Mutations in a helical minibinder against a Bacteroidota DUF493 protein

The site on this DUF493 domain-containing protein from Bacteroidota posed a problem of mixed chemistry. Its strands, helices and loops placed hydrophobic side chains beside charged and hydroxyl-bearing ones, so a binder had to cover nonpolar surface without leaving buried polar groups unpaired. All structures and outcomes here were computed rather than measured, and real binding may differ.

Target sequence: MNDPYEKLRVQLELQEWPNVFMFKFIVPNTSEKVALASALFDDSADLTLRPSSKGTYMSVSAKELMMSVDSIIEKYKRASQIEGLVAL

Starting minibinder, 77 residues: MRVRSRRARRSLWRRLIRQNRIQLRLYKALGDALKRRIRRSADSGDDDPKDDRAELIELIQQFIAEMEQYLRMLERQ

Predicted structure:
Amino acid sequence: MNDPYEKLRVQLELQEWPNVFMFKFIVPNTSEKVALASALFDDSADLTLRPSSKGTYMSVSAKELMMSVDSIIEKYKRASQIEGLVAL
Amino acid sequence: MRVRSRRARRSLWRRLIRQNRIQLRLYKALGDALKRRIRRSADSGDDDPKDDRAELIELIQQFIAEMEQYLRMLERQ
Repeated sequence: MNDPYEKLRVQLELQEWPNVFMFKFIVPNTSEKVALASALFDDSADLTLRPSSKGTYMSVSAKELMMSVDSIIEKYKRASQIEGLVAL
Repeated sequence: MRVRSRRARRSLWRRLIRQNRIQLRLYKALGDALKRRIRRSADSGDDDPKDDRAELIELIQQFIAEMEQYLRMLERQ
């Protein structure tokens, strides 16, 4: 089938880069999954962790300066390798 | 960092607002579609664990609300 990131790429290309992009990843709330998701981001990123009300999931949000559309897509691809992660 | 010219400051402010509007539109569309799929799967008795889905919908709704609040704050500037 076609590239699963095609719709995202089209939307991102409506903006000028470099620019700040806000990532939101939701993972099962285990120390392993939270660490893997957090490690996707550079130390300079503005990272926020927020558990769900019953603690089943952890929301990993980050504002990071991204230089290009391709760099954003690559981060989504890396995120997709984490089992159970939902990317917004 | 201090922006020296009024034109440069307005340009940065408008770029920030445009970025947030585009991103909010993407998240609202994705979130609405995902919430509908999660709710229909639970109603049909389809296989995924139902209790985990409510928490996931909660996080999606909370994120969208936070983005909307942030955009409104930017637009008031």

Each step mutated the current lead, the best binder up to that point, and was compared with it.

The first step made Gln19Asn + Leu34Lys in the binder's first helix. The starting design could not be placed reliably on the target, so neither original residue had assignable contacts. The variant came out about level in the prediction and was set aside. Binder Asn19 hydrogen-bonded to the backbone of target Glu16, while Lys34 bonded to the backbone of target Ala87 and lay against target Leu88. These contacts brought no evident advantage.

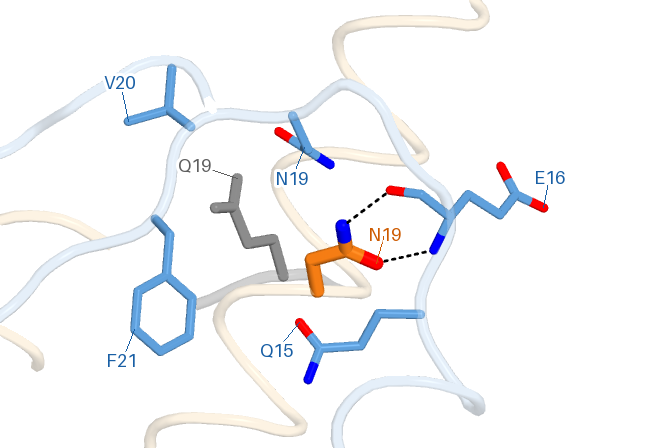
Gln19Asn is shown with the old side chain in gray, the new one in orange, and target Gln15, Glu16, Asn19, Val20 and Phe21 in blue. Each close-up shows one of several predicted models, with close polar atoms joined by dashes; some don't hold up in repeat predictions, and the text doesn't count them.

Step two, Arg15Glu, reversed a charge in the first helix, where the arginine had no defined partner. The prediction was essentially unchanged, and the starting design remained the current lead. This variant also lacked a dependable placement, leaving no contacts to interpret.

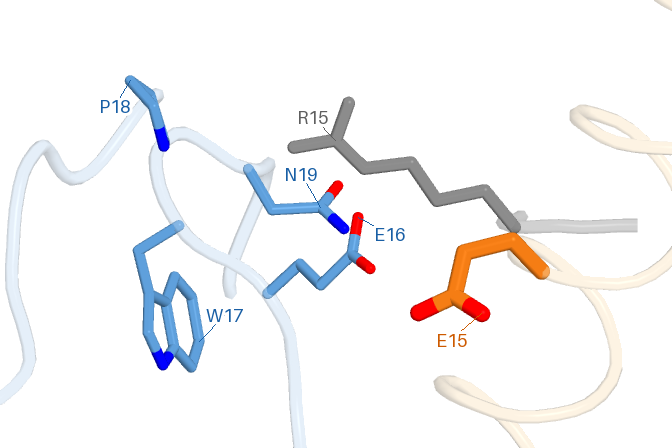
Arg15Glu is shown with target Glu16, Trp17, Pro18 and Asn19.

Step three replaced the same unplaced arginine through Arg15His. Neither design came out ahead, and the mutation was dropped. His15 rested against target Glu16 and hydrogen-bonded to it, but this local pairing was apparently too little to anchor the binder.

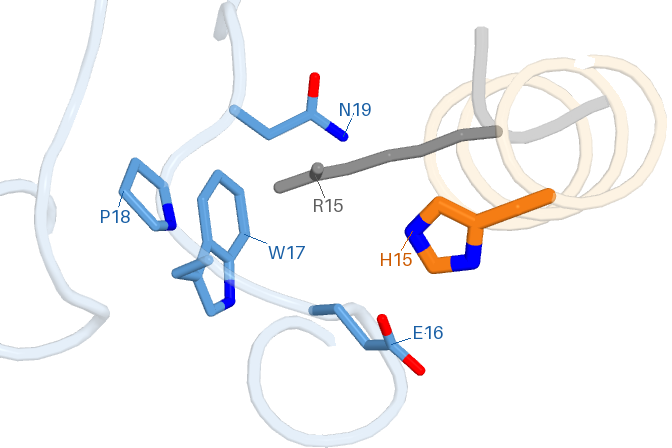
Arg15His is shown with target Glu16, Trp17, Pro18 and Asn19.

Step four, Glu55Asp + Leu56Ile, shortened an acid and moved a hydrophobic branch point in the second helix, where neither residue had established contacts. The pair finished level with the current lead and was not kept. Its position on the target remained uncertain.

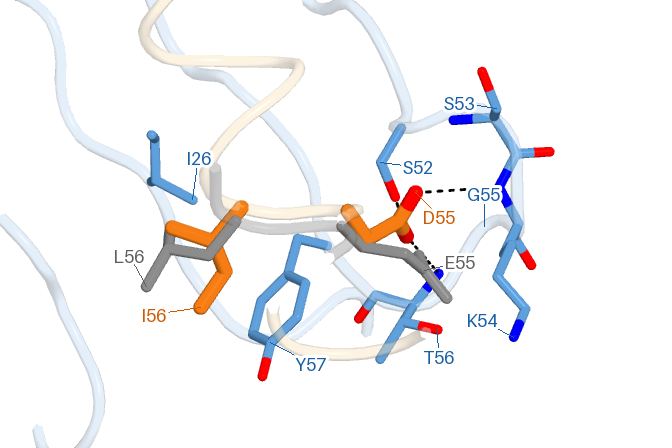
Glu55Asp + Leu56Ile is shown with target Ile26 and Ser52 through Tyr57.

In step five, Arg15Leu + Ile22Met changed two first-helix residues that likewise had no defined partners. The prediction again stood about where it had, and the current lead stayed. Leu15 only grazed target Glu16, while binder Met22 lay against target Leu14 and Gln15, with no net benefit from the pair.

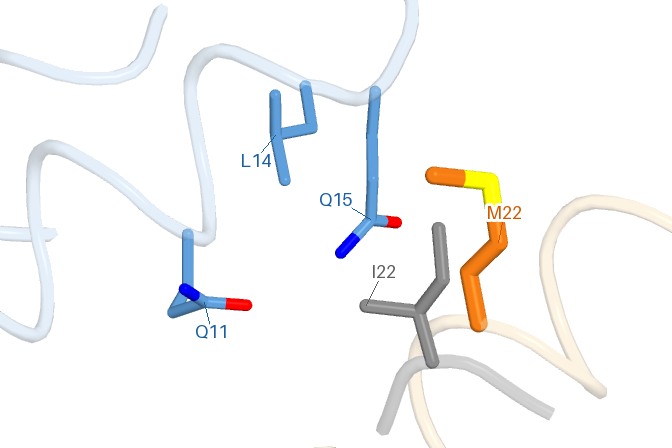
Ile22Met is shown with target Gln11, Leu14 and Gln15.

Step six, Leu30Val, shortened a first-helix side chain whose contacts were also undefined. It came out ahead in the prediction and became the current lead. Val30 packed against Leu88, the target's last residue, and the binder now adopted a definite position. The smaller side chain may have let the helix settle against this hydrophobic patch.

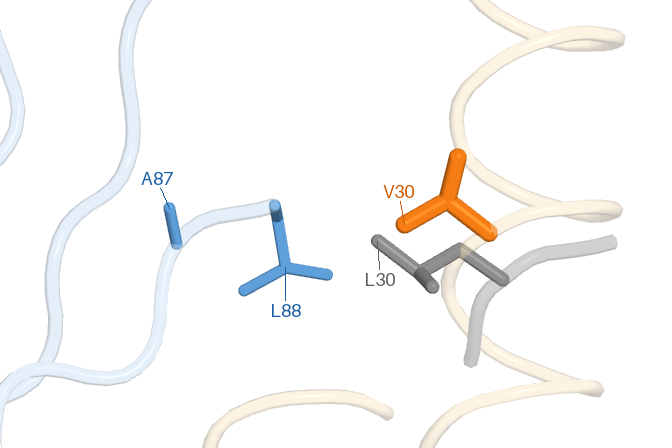
Leu30Val is shown with target Ala87 and Leu88.

Step seven made Arg15His + Gln62Glu. In the current lead, Arg15 lay against target Glu16 and formed a salt bridge with it, while Gln62 only brushed target Arg50. The result was roughly a tie, and neither mutation was retained. His15 packed against and hydrogen-bonded to target Glu16, although binder Arg18 also lost its salt bridge to that residue. Glu62 scarcely reached target Arg50, which may explain why the complementary charge offered no apparent gain.

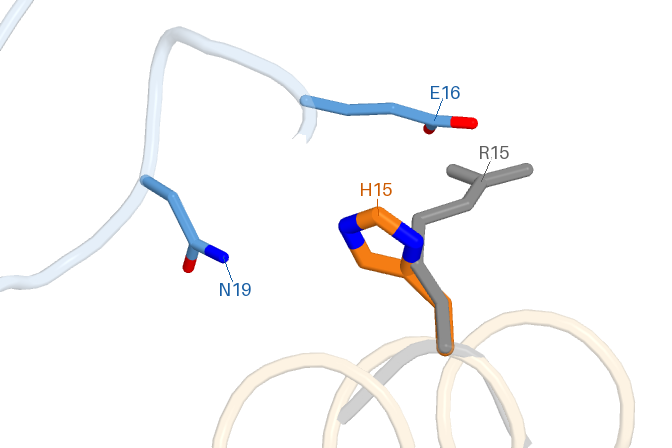
Arg15His is shown with target Glu16 and Asn19.

In step eight, Tyr70Phe removed the hydroxyl from a second-helix residue with no persistent target contact. The variant came out behind in the prediction and was discarded. It could no longer be placed with confidence. Interface contacts did not explain the loss, though the hydroxyl may have supported the binder's own structure.

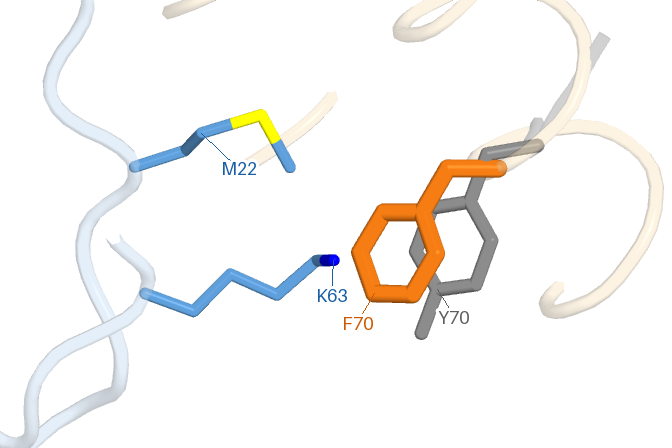
Tyr70Phe is shown with target Met22 and Lys63.

Step nine introduced two aromatic rings through Ile22Phe + Gln23Tyr. Ile22 had rested on target Gln15, while Gln23 had touched target Phe21 and hydrogen-bonded to target Gln15 and the backbone of target Val20. The prediction put this pair behind the current lead, which stayed. No reliable placement remained. The neighboring rings may together have crowded the interface, but their separate effects could not be read from this step.

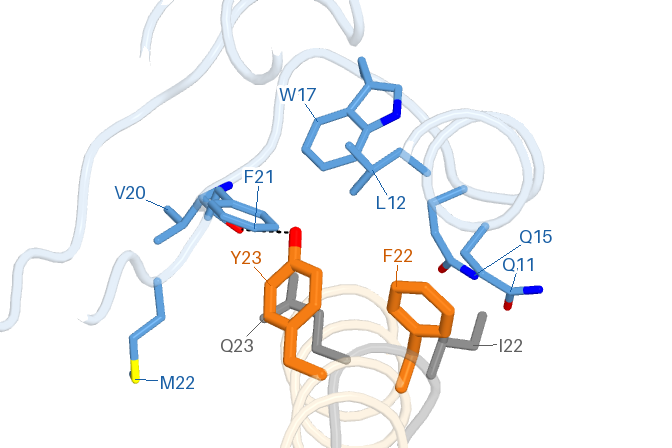
Ile22Phe + Gln23Tyr is shown with target Gln11, Leu12, Gln15, Trp17 and Val20 through Met22.

Step ten, Gln23Lys + Glu58Lys, altered the same glutamine, with its contacts to target Gln15, Val20 and Phe21, and a glutamate that hydrogen-bonded to target Ser53. This variant came out far behind and was rejected. It lost its defined position on the target. Lysine cannot accept hydrogen bonds as the original side chains could, and positive charge near target Lys54 may have been unfavorable, but neither mutation was isolated.

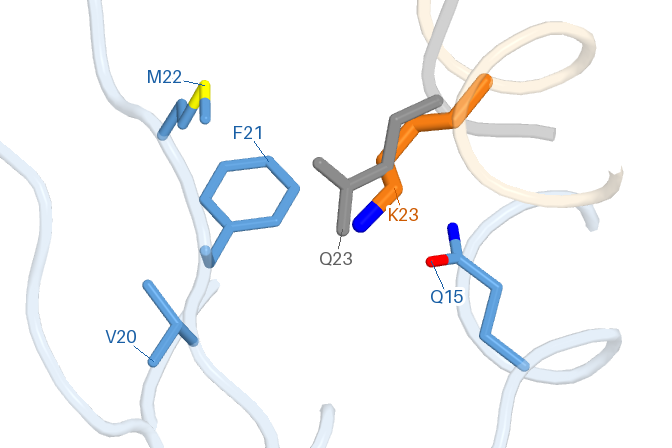
Gln23Lys is shown laid onto the earlier design's pose, with target Gln15, Val20, Phe21 and Met22.

Step eleven combined Ile22Met + Glu55Asp. Ile22 touched target Gln15. Glu55 lay against target Ser52, Lys54 and Tyr57, hydrogen-bonding to target Ser52 and to both the side chain and backbone of target Thr56. The pair came out ahead in the prediction and was carried forward. Binder Met22 kept the contact with target Gln15, and Asp55 preserved the glutamate's interactions while adding bonds to the backbone of target Ser53 and Lys54. Binder Glu58 also gained a bond to the backbone of target Ser53, and binder Leu59 reached target Tyr57. The shorter acid plausibly fitted this loop more closely, although the methionine may have contributed. Both mutations had appeared in level variants of the starting design, suggesting that their value depended on the surrounding sequence.

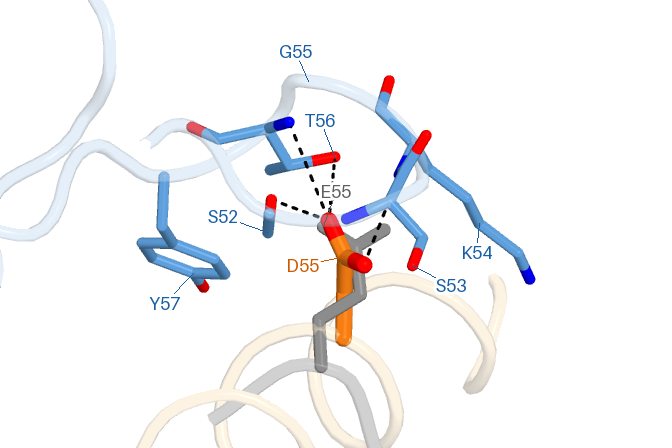
Glu55Asp is shown with target Ser52 through Tyr57.

In step twelve, Gln62Ile replaced the glutamine that only skimmed target Arg50. The variant moved ahead in the prediction and became the current lead. Ile62 packed against that arginine, perhaps using its hydrocarbon stem, which neither glutamine nor glutamate had engaged well. Elsewhere, backbone-mediated hydrogen bonds appeared from binder Arg15, Gln19 and Gln23 to target Asn19, Gln15 and Met22, respectively. Binder Gln19 lost its bond to target Asn19, and binder Phe63 left target Met22.

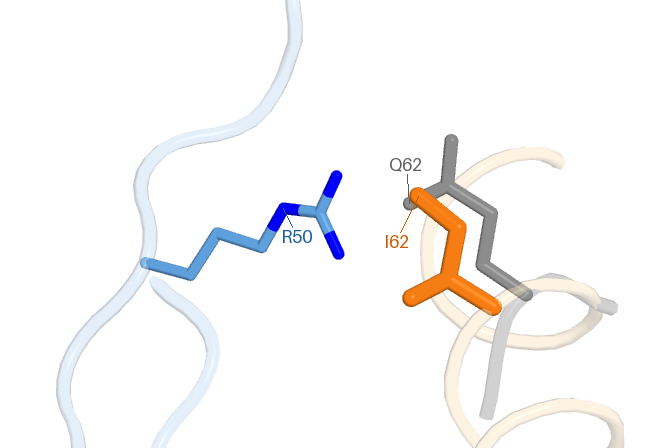
Gln62Ile is shown with target Arg50.

Step thirteen, Ile60His, put an imidazole in place of an aliphatic side chain that rested on target Leu88. The prediction placed it far behind, so isoleucine was kept. The variant had no dependable placement, probably because a polar, flat ring suited this hydrophobic contact poorly or disturbed packing between the binder's helices.

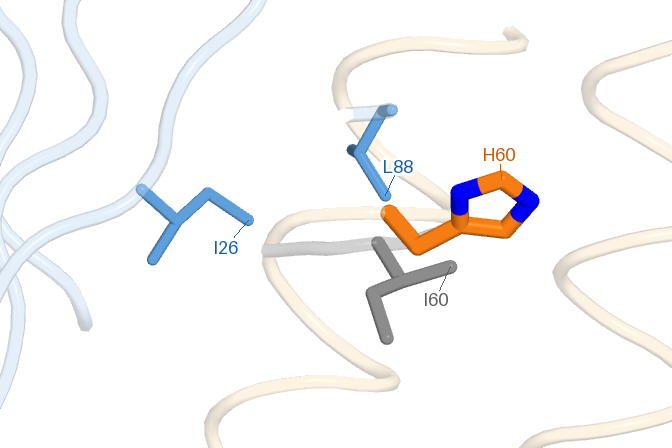
Ile60His is shown with target Ile26 and Leu88.

Step fourteen made Ser11Val + Leu26Arg in the first helix. Ser11 had no lasting target contact, and Leu26 lay against target Gln11. Together the mutations came out ahead, and both entered the current lead. Val11 still made no steady contact, while Arg26 packed against target Leu8. Binder Arg15 and Arg18 gained hydrogen bonds to the backbone of target Glu16 and Leu14, respectively, and Asp55 gained one to target Ser53. Binder Arg15 and Gln19 lost contacts with target Asn19, as did binder Met22 with target Gln15. Arginine's long stem may have reseated the helix, but an indirect contribution from valine could not be excluded.

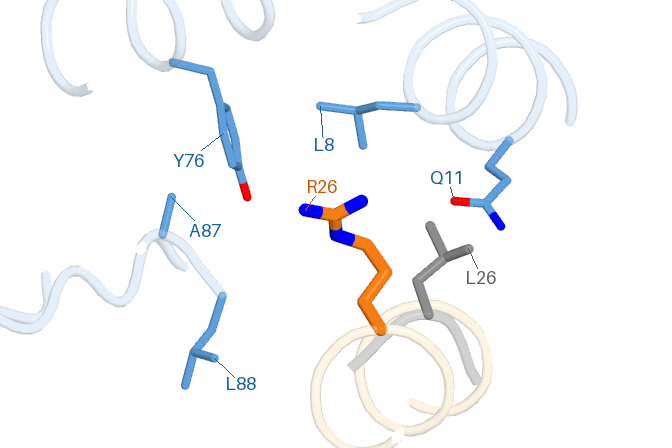
Leu26Arg is shown with target Leu8, Gln11, Tyr76, Ala87 and Leu88.

Step fifteen paired Arg15His + Leu59Met. Arg15 formed a salt bridge with target Glu16 and bonded to the target backbone at Glu16 and Pro18, while Leu59 sat against target Ile26 and Ser52. The variant fell far behind in the prediction and was dropped. His15 made only glancing contact with target Glu16 and Asn19, whereas Met59 kept leucine's partners and added target Pro51 and Ser59. Binder Met22 shifted from target Gln11 and Leu12 to Leu14 and Gln15, and binder Arg18 lost its bond to the target backbone. Histidine had been tolerated earlier, so the arginine may have become more important in this lead, or the methionine may have displaced the binder despite its wider contacts.

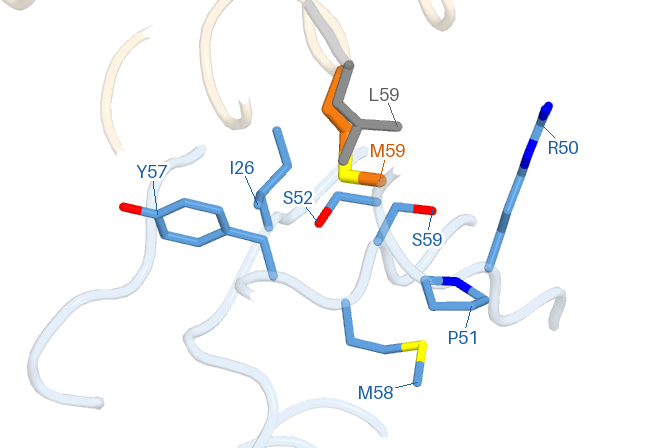
Leu59Met is shown with target Ile26, Arg50 through Ser52, and Tyr57 through Ser59.

Step sixteen made Gln23Tyr alone. The glutamine now touched target Phe21 and hydrogen-bonded to the backbone of target Met22. Tyrosine came out ahead in the prediction and was retained. It preserved both interactions and also packed against target Met22. Binder Phe63 gained contact with target Leu88, while Arg15 lost its bond to the backbone of target Glu16. The ring probably covered more nonpolar surface while still satisfying the strand backbone. The setback in step nine may therefore have reflected Phe22 or the earlier background.

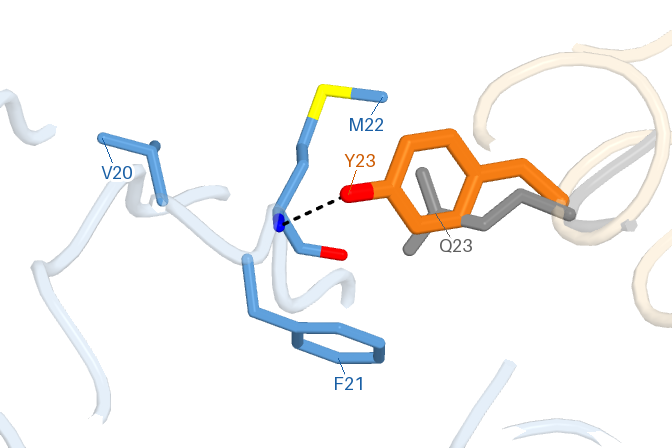
Gln23Tyr is shown with target Val20, Phe21 and Met22.

The best design overall carried Ser11Val + Ile22Met + Gln23Tyr + Leu26Arg + Leu30Val + Glu55Asp + Gln62Ile. It came out far ahead of the starting design, with a confidently predicted interface.

Final sequence: MRVRSRRARRVLWRRLIRQNRMYLRRYKAVGDALKRRIRRSADSGDDDPKDDRADLIELIQIFIAEMEQYLRMLERQ

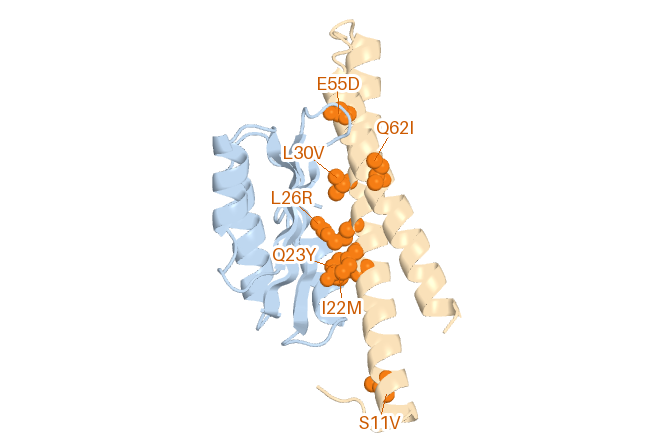
The final complex is shown with the target in pale blue, the binder in pale orange, and side chains that differ from the start as orange spheres.

Against this target, the predictions favored a hydrophobic center with polar anchors on either side. Binder Tyr27, Val30, Leu56, Leu59, Ile60 and Phe63 together covered target Ile26 and Leu88, with compact valine preferred at position 30 and aliphatic isoleucine at 60. On one side, acids served the target's Ser52 to Thr56 loop: a short Asp55 engaged its hydroxyls and backbone, Glu58 bonded to target Ser53, and Asp51 paired with target Lys54. Nearby, binder Glu66 paired with target Arg50. Isoleucine was favored at binder position 62, although its contact with that arginine was not evident in the final complex.

On the other side, the predictions favored binder Arg15 opposite target Glu16, a hydrogen-bonding Gln19 at the backbone of target Val20, and Tyr23 against target Phe21 and Met22. Long, flexible side chains at binder positions 22 and 26 lay along the target's helix. The changes to avoid were histidine at binder position 60, loss of the Tyr70 hydroxyl and, as combinations, aromatic rings at both 22 and 23, lysines at 23 and 58, and His15 with Met59.